Mutating an antibody Fv against TrmO

The target was the tRNA (N6-threonylcarbamoyladenosine(37)-N6)-methyltransferase TrmO from Alphaproteobacteria.

Target sequence: MAHPDDPLRPGELRLSPDPGSRNDATLAFIGRIRSAWSPEDCPKNIAEARARATPARLEIDAPYRPALTGLAPGDALILLYWTGRARRDLAIQSPRHKPAPTGTFALRSPARPNPIALGVVRLLSVDQATGLLGIDATDAFDGTPLLDIKPFLPGVDIPPG

Starting VH and VL, each numbered sequentially: VH: EVQLVESGGGLVQPGGSLRLSCAASGYTLKSNPANWVRQAPGKGLEWVGRIILRIDMIQYSGKFKGRFTISADTSKNTAYLQMNSLRAEDTAVYYCARGNLDLGFSLDVWGQGTLVTVSS VL: DIQMTQSPSSLSASVGDRVTITCRSSQSLLSVNGKNLLEWYQQKPGKAPKLLIYKASTLQSGVPSRFSGSGSGTDFTLTISSLQPEDFATYYCFQSFSSPNTFGQGTKVEIK

The predicted pose of the binder on its target:
Amino acid sequence: MAHPDDPLRPGELRLSPDPGSRNDATLAFIGRIRSAWSPEDCPKNIAEARARATPARLEIDAPYRPALTGLAPGDALILLYWTGRARRDLAIQSPRHKPAPTGTFALRSPARPNPIALGVVRLLSVDQATGLLGIDATDAFDGTPLLDIKPFLPGVDIPPG
Amino acid sequence: EVQLVESGGGLVQPGGSLRLSCAASGYTLKSNPANWVRQAPGKGLEWVGRIILRIDMIQYSGKFKGRFTISADTSKNTAYLQMNSLRAEDTAVYYCARGNLDLGFSLDVWGQGTLVTVSS
Amino acid sequence: DIQMTQSPSSLSASVGDRVTITCRSSQSLLSVNGKNLLEWYQQKPGKAPKLLIYKASTLQSGVPSRFSGSGSGTDFTLTISSLQPEDFATYYCFQSFSSPNTFGQGTKVEIK
């Protein structure tokens, strides 16, 4: 895991001031992702997670459970979640699996100015009273804070052409 | 060919127990939920519950809470309905049905049903 | 729990007639993806139910085109445009929106 105190790799470019020190806005976590994953045992991406077919769930905190109204099994959802354990101060990274330095916005790395991850999932069950949602897969570690849920709308979310 | 075959029905005394089986072929139970639906003689259809193996979740109609248990054995591709403390009003044909994720969880494949008669 | 109310409980009609059956849910069945999670099943005596229509208006493969479904939210209709002798059956609506899933009480269609 890349840490703010780690030395730069060749070709990396540090942001100054560190975006993690700014207070442009605040967030409220609405719940968490539950998965079988840990740093020691995780899939590379959500496609691999689906292939493993292990149970994945969302736990929604009580104040936000009314906001689940209208969700139904079979819906496609966009999840936004917080991967805030990684450093936030690299504009250019040198990932071990890449041959050359790469801009952070050309990567899906959790190391980014705002560590917001995005996953598109299929909803398999809804229990609004307990805030427990079954989803088809996740690549997130167990306990990852959840920021937001939106419907995935193919006519809106898939660019034309 | 996708098929579901129920078995384990029969005559049982009030207070007794039965376990129904639903053997699936042509697909895996992990890929789509297995549902139980019953129909008392001359009556309408009644949803009992389902198992969603993909997420290790079981859901029940509240009417059967505590008396009926749904389970599955993935190595046999078979779902089960364990019925305890049976009453005369549990007399029905019991169907299993596949909930198809691609069709909005619609019940697109049904077994032939197995009759459970609860009578002294 | 979502209650599903069908009307009528039974009807008799002649071959060739247009038949309509209504189903009302106690809550909206319209999902955030714009799908109405309402299904219609046909059951002939002594047989398992058969899926006719899912997502309120989509005809299941192999179902004759004389069957159609319409409606949104809480009010839904199954229509048989020209009743055939093989359409003698009981018809059920079913909501797959919320657990516990629930059937309507059924509508028996008799051909006379």

Every structure and binding outcome described here was predicted by computation rather than measured.

Round 1. VH R54W+I55V was predicted to be very harmful to binding. In the starting design, VH R54 lay against target L124 and D136 and hydrogen-bonded to the latter's backbone, while VH I55 touched target L124 and G134. The variant could not be placed reliably. Tryptophan may have been a poor substitute for the flexible, charged arginine, though it was not tested alone. The starting design remained the template.

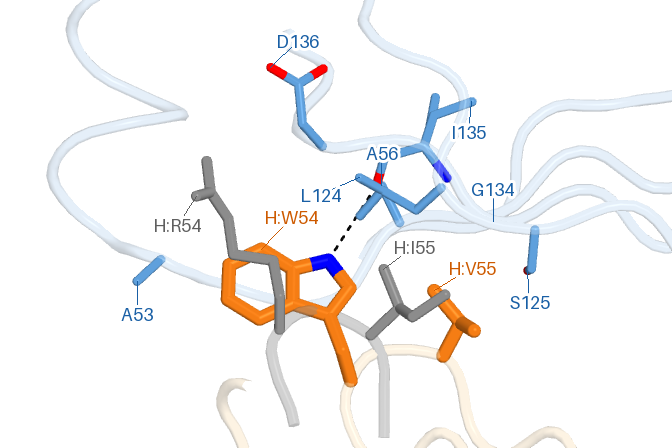
VH R54W+I55V near target L124, G134 and D136, with old side chains gray, new ones orange and target residues blue. Here and below, any dashes link polar atoms that lie close in one sampled model; the text follows the consensus of the predictions, so the two can differ.

Round 2. Given VH I55V and VL N33Q+S96L, the Fv was expected to bind far better. The longer VL Q33 kept the hydrogen bond to the target A76 backbone and also reached that of F152. VH V55 still touched target L124 and G134 but lost its backbone bond to R57, and VL 96 only grazed target P73, as before. Elsewhere, VH Q59 gained a bond to the target V126 backbone, while VH K30, L101 and F105 shed contacts. No single mutation could be credited, and all three entered the template.

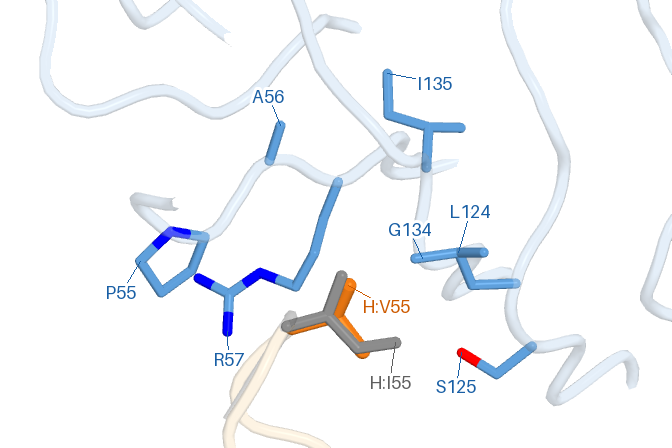
VH I55V beside target R57, L124 and G134.

Round 3. Predicted binding by the VH I52T+L101E variant surpassed that of the template. VH E101 rested against target L124, which the leucine had only brushed. VH 52 stayed marginal to target S125, but VH Q59 gained a hydrogen bond to that serine, perhaps because the smaller threonine left room. VH F105 regained target P73, and VH R54 lost contact with target A53. Both mutations were carried forward.

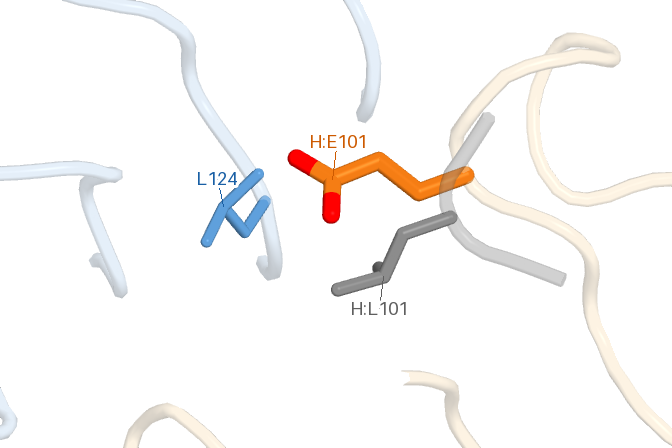
VH L101E beside target L124.

Round 4. For modelled binding, VH F105Y with VL Q33Y+F97D was severely damaging. In the template, VH F105 covered target P73 and L124, VL F97 lay on target G70 and A72, and VL Q33 bonded to the target backbone. No dependable complex emerged. Placing a charge on a nonpolar patch or losing the glutamine amide could have been responsible. The template was kept.

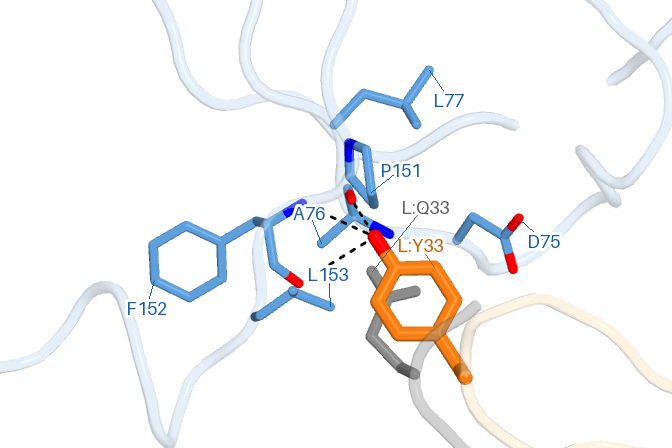
VL Q33Y near target D75, A76 and F152.

Round 5. With VH V55I and VL K35Q, the Fv was predicted to bind worse. The restored isoleucine touched target L124 as well as G134, but lacked the backbone bond to target R57 that valine made in the current template. The VH D56 salt bridge to target R57 and the VH Q59 bond to target S125 also disappeared. VL 35 had no stable contact in either form, so extra bulk at VH 55 seemed the likelier cause. Neither mutation was retained.

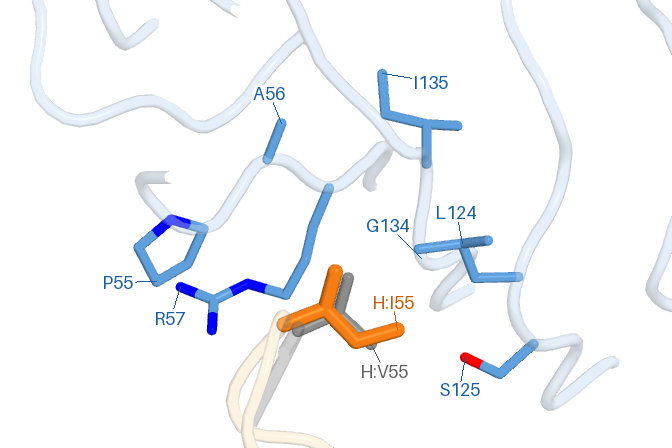
VH V55I among target R57, L124 and G134.

Round 6. Computed binding by the VL V32K+L37F variant trailed that of the template. VL V32 had touched target D75 and P151, whereas lysine kept only P151 and formed no salt bridge with the aspartate. VL F37 made fuller contact than leucine, reaching target A72, P73 and D75, and VL S31 and K35 gained polar contacts with that loop. However, VH D56 lost its salt bridge to target R57. The added contacts apparently did not repay the losses, and the template stood.

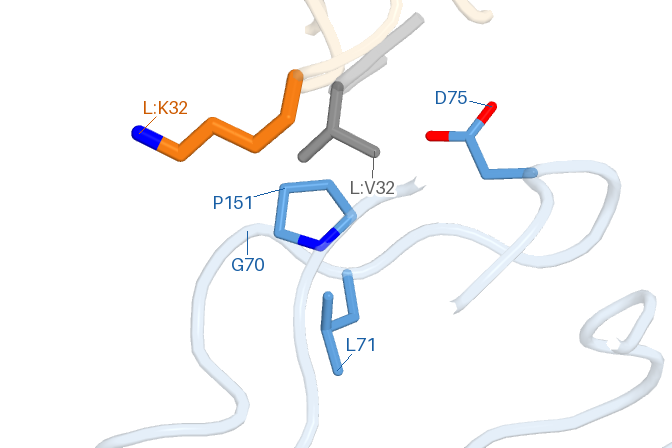
VL V32K near target D75 and P151.

Round 7. VH F105V with VL V32L+F97W was highly detrimental to predicted binding. Valine at VH 105 lost the ring's hold on target P73 and L124, probably for lack of reach. VL L32 kept target D75 but not P151, while VL W97 covered the same residues as phenylalanine. The VH D56 salt bridge and the VH Q59 bond to target S125 were lost too. The mutations were discarded.

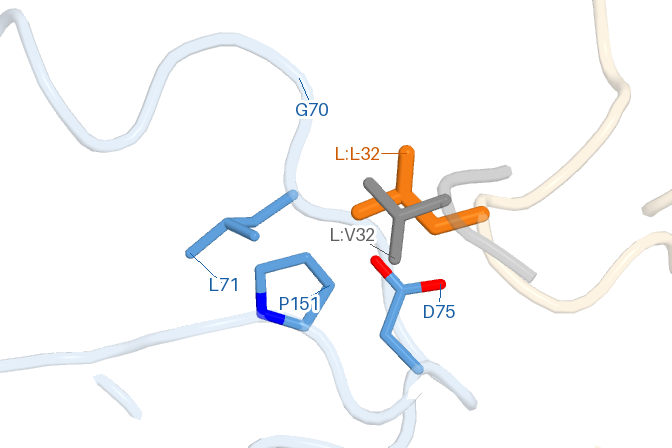
VL V32L beside target G70, D75 and P151.

Round 8. Carrying VH V55T+F105L, the Fv was expected to bind far worse. The VH T55 hydrogen bond went to target S125, whereas valine's backbone had bonded to target R57. VH Q59 lost its own bond to that serine, suggesting that the new hydroxyl competed for it. VH L105 retained target P73 but not L124. Either change could have contributed, and the template stayed.

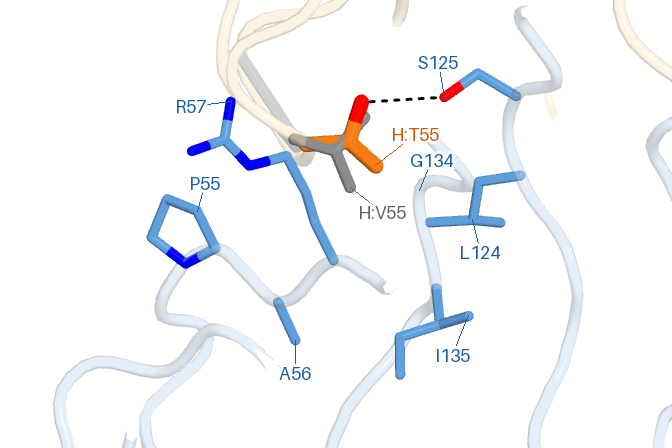
VH V55T near target R57, L124 and S125.

Round 9. Modelled binding with VH V55S and VL V32W fell far behind that of the template. VH V55 had fitted against target G134, and VL V32 against target D75 and P151. Serine may have offered too little nonpolar surface, or tryptophan too much bulk, but there was no trustworthy complex to inspect. Neither was adopted.

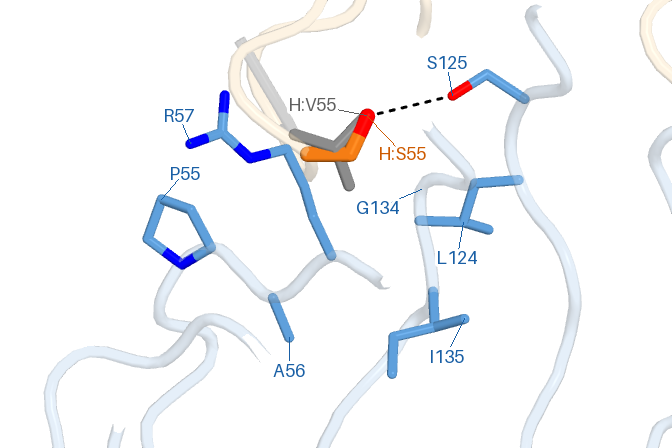
VH V55S beside target R57 and G134.

Round 10. For predicted binding, VH E101L with VL Q33N was essentially inconsequential. Both restored starting residues. VH L101 lost contact with target L124, although VH V55 picked it up. VL N33 packed less than glutamine but still bonded to the backbones of target A76 and F152. Unless the reversions offset each other, the earlier gains probably owed more to the accompanying mutations. The template was unchanged.

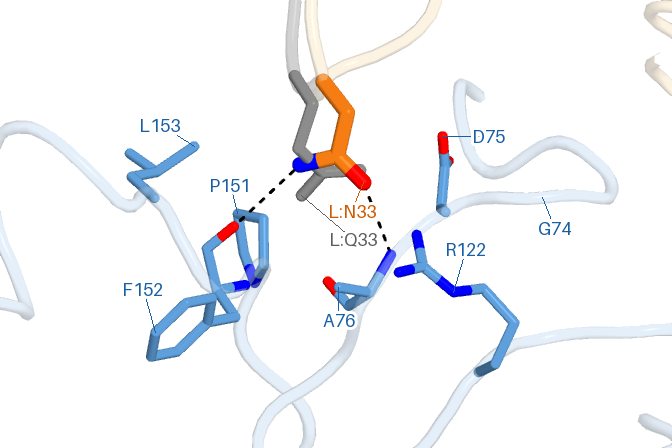
VL Q33N near target D75, A76 and F152.

Round 11. Given VH G99S and VL L96I+S99V, the Fv was expected to bind much as before. VH 99 made no lasting contact either way, VL 96 still skimmed target P73, and VL V99 only just reached target V126. These peripheral positions seemed to tolerate modest changes, and the template was retained.

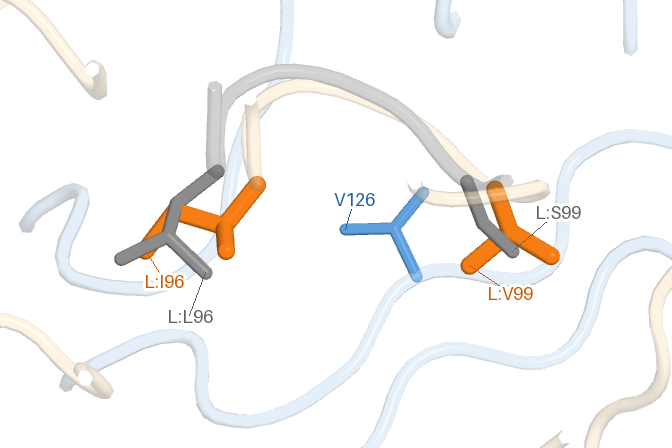
VL L96I+S99V with target V126.

Round 12. Predicted binding with VH E101Q and VL L37D fell short of the template's. Glutamine loosened the contact with target L124. VL L37 had grazed target A72 and P73, whereas aspartate grazed only A72. A carboxylate near these nonpolar residues may have been costly, but the small contact changes did not clearly explain the result. Both mutations were dropped.

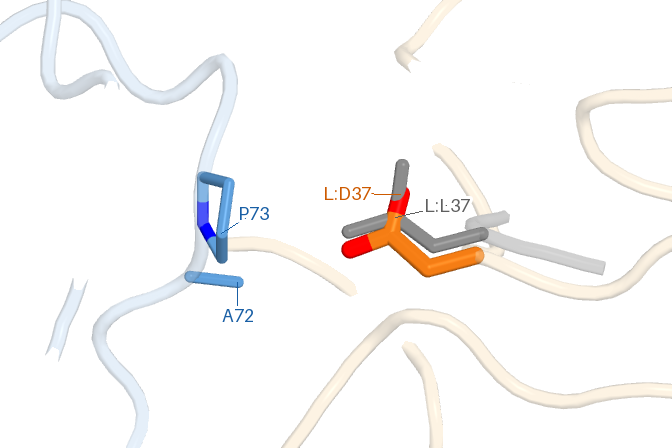
VL L37D near target A72 and P73.

Round 13. VH T52N+M57F with VL Q33Y was computed to be very harmful to binding. VH M57 had spanned target R57, S125 and L132, with VH T52 at the edge of that serine. No reliable arrangement was found for the variant. A rigid ring may not have fitted where methionine could bend. VL Q33Y also appeared in round 4, making it suspect without isolating it. The template remained.

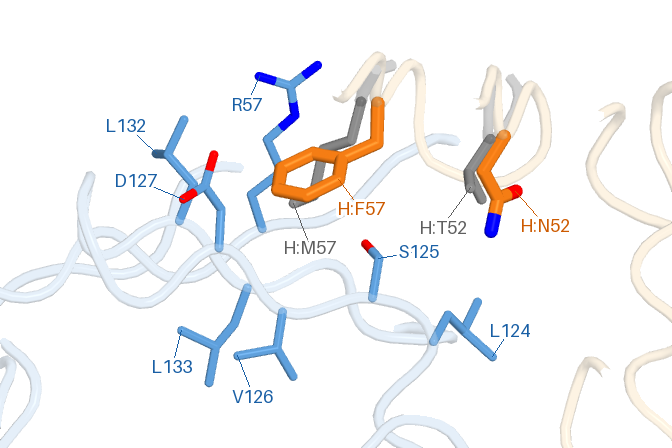
VH T52N+M57F near target R57, S125 and L132.

Round 14. With VH V55T and VL L37F+L96I, the Fv was predicted to bind far worse. As in round 8, VH T55 bonded to target S125 instead of R57, and VH Q59 lost the serine, supporting the idea of competition. VL F37 pressed more closely on target A72 and P73, while VL 96 stayed peripheral. VL V32 lost target D75, and VL K35 came near target R122, a potentially repulsive pairing. None of the mutations was kept.

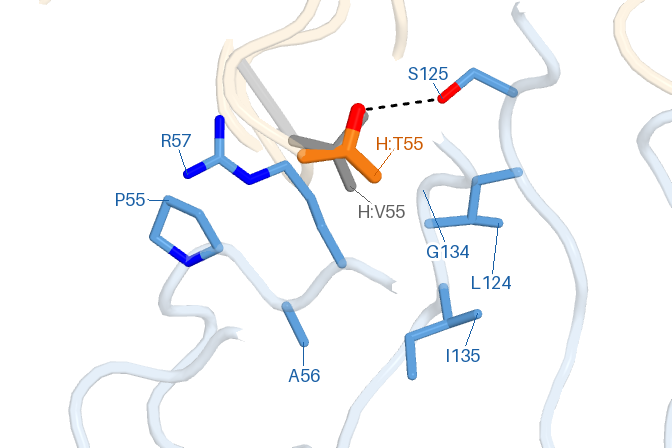
VH V55T among target R57, S125 and G134.

The best design was the round 3 template, with VH I52T+I55V+L101E and VL N33Q+S96L. Its interface was modelled confidently, and it was predicted to bind far better than the start.

Final sequences: VH: EVQLVESGGGLVQPGGSLRLSCAASGYTLKSNPANWVRQAPGKGLEWVGRITLRVDMIQYSGKFKGRFTISADTSKNTAYLQMNSLRAEDTAVYYCARGNEDLGFSLDVWGQGTLVTVSS VL: DIQMTQSPSSLSASVGDRVTITCRSSQSLLSVQGKNLLEWYQQKPGKAPKLLIYKASTLQSGVPSRFSGSGSGTDFTLTISSLQPEDFATYYCFQLFSSPNTFGQGTKVEIK

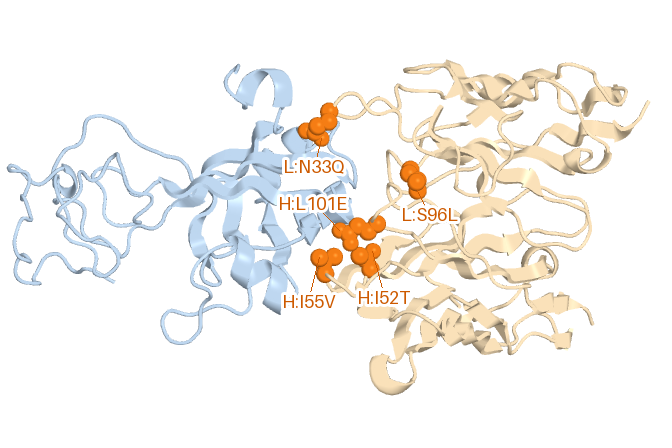
The whole final complex, with the target pale blue, the binder pale orange and side chains that differ from the start as orange spheres.

On the VH side, the predictions favored a compact, nonpolar V55 against target G134, an acidic D56 paired with target R57, and a Q59 amide bonded to target S125 and V126. The best model also had long, flexible side chains at VH R54, on target L124 and D136, and at VH M57, on target R57, S125 and L132. The VH F105 ring bridged target P73 and L124, while glutamate at VH 101 appeared optional.

On the VL side, they favored a small, nonpolar V32 against target D75 and P151, either glutamine or asparagine at 33 for the target A76 and F152 backbones, and an aromatic F97 over target G70 and A72.

The predictions disfavored variants with a hydroxyl or extra bulk at VH 55, rings at VH 54, VH 57 or VL 33, larger residues at VL 32, or the tested replacements of VH F105, VL L37 and VL F97. Because mutations always came in groups, each preference remained an inference. Overall, the predictions favored preserving the polar network around target R57 and S125 over adding contacts at its expense.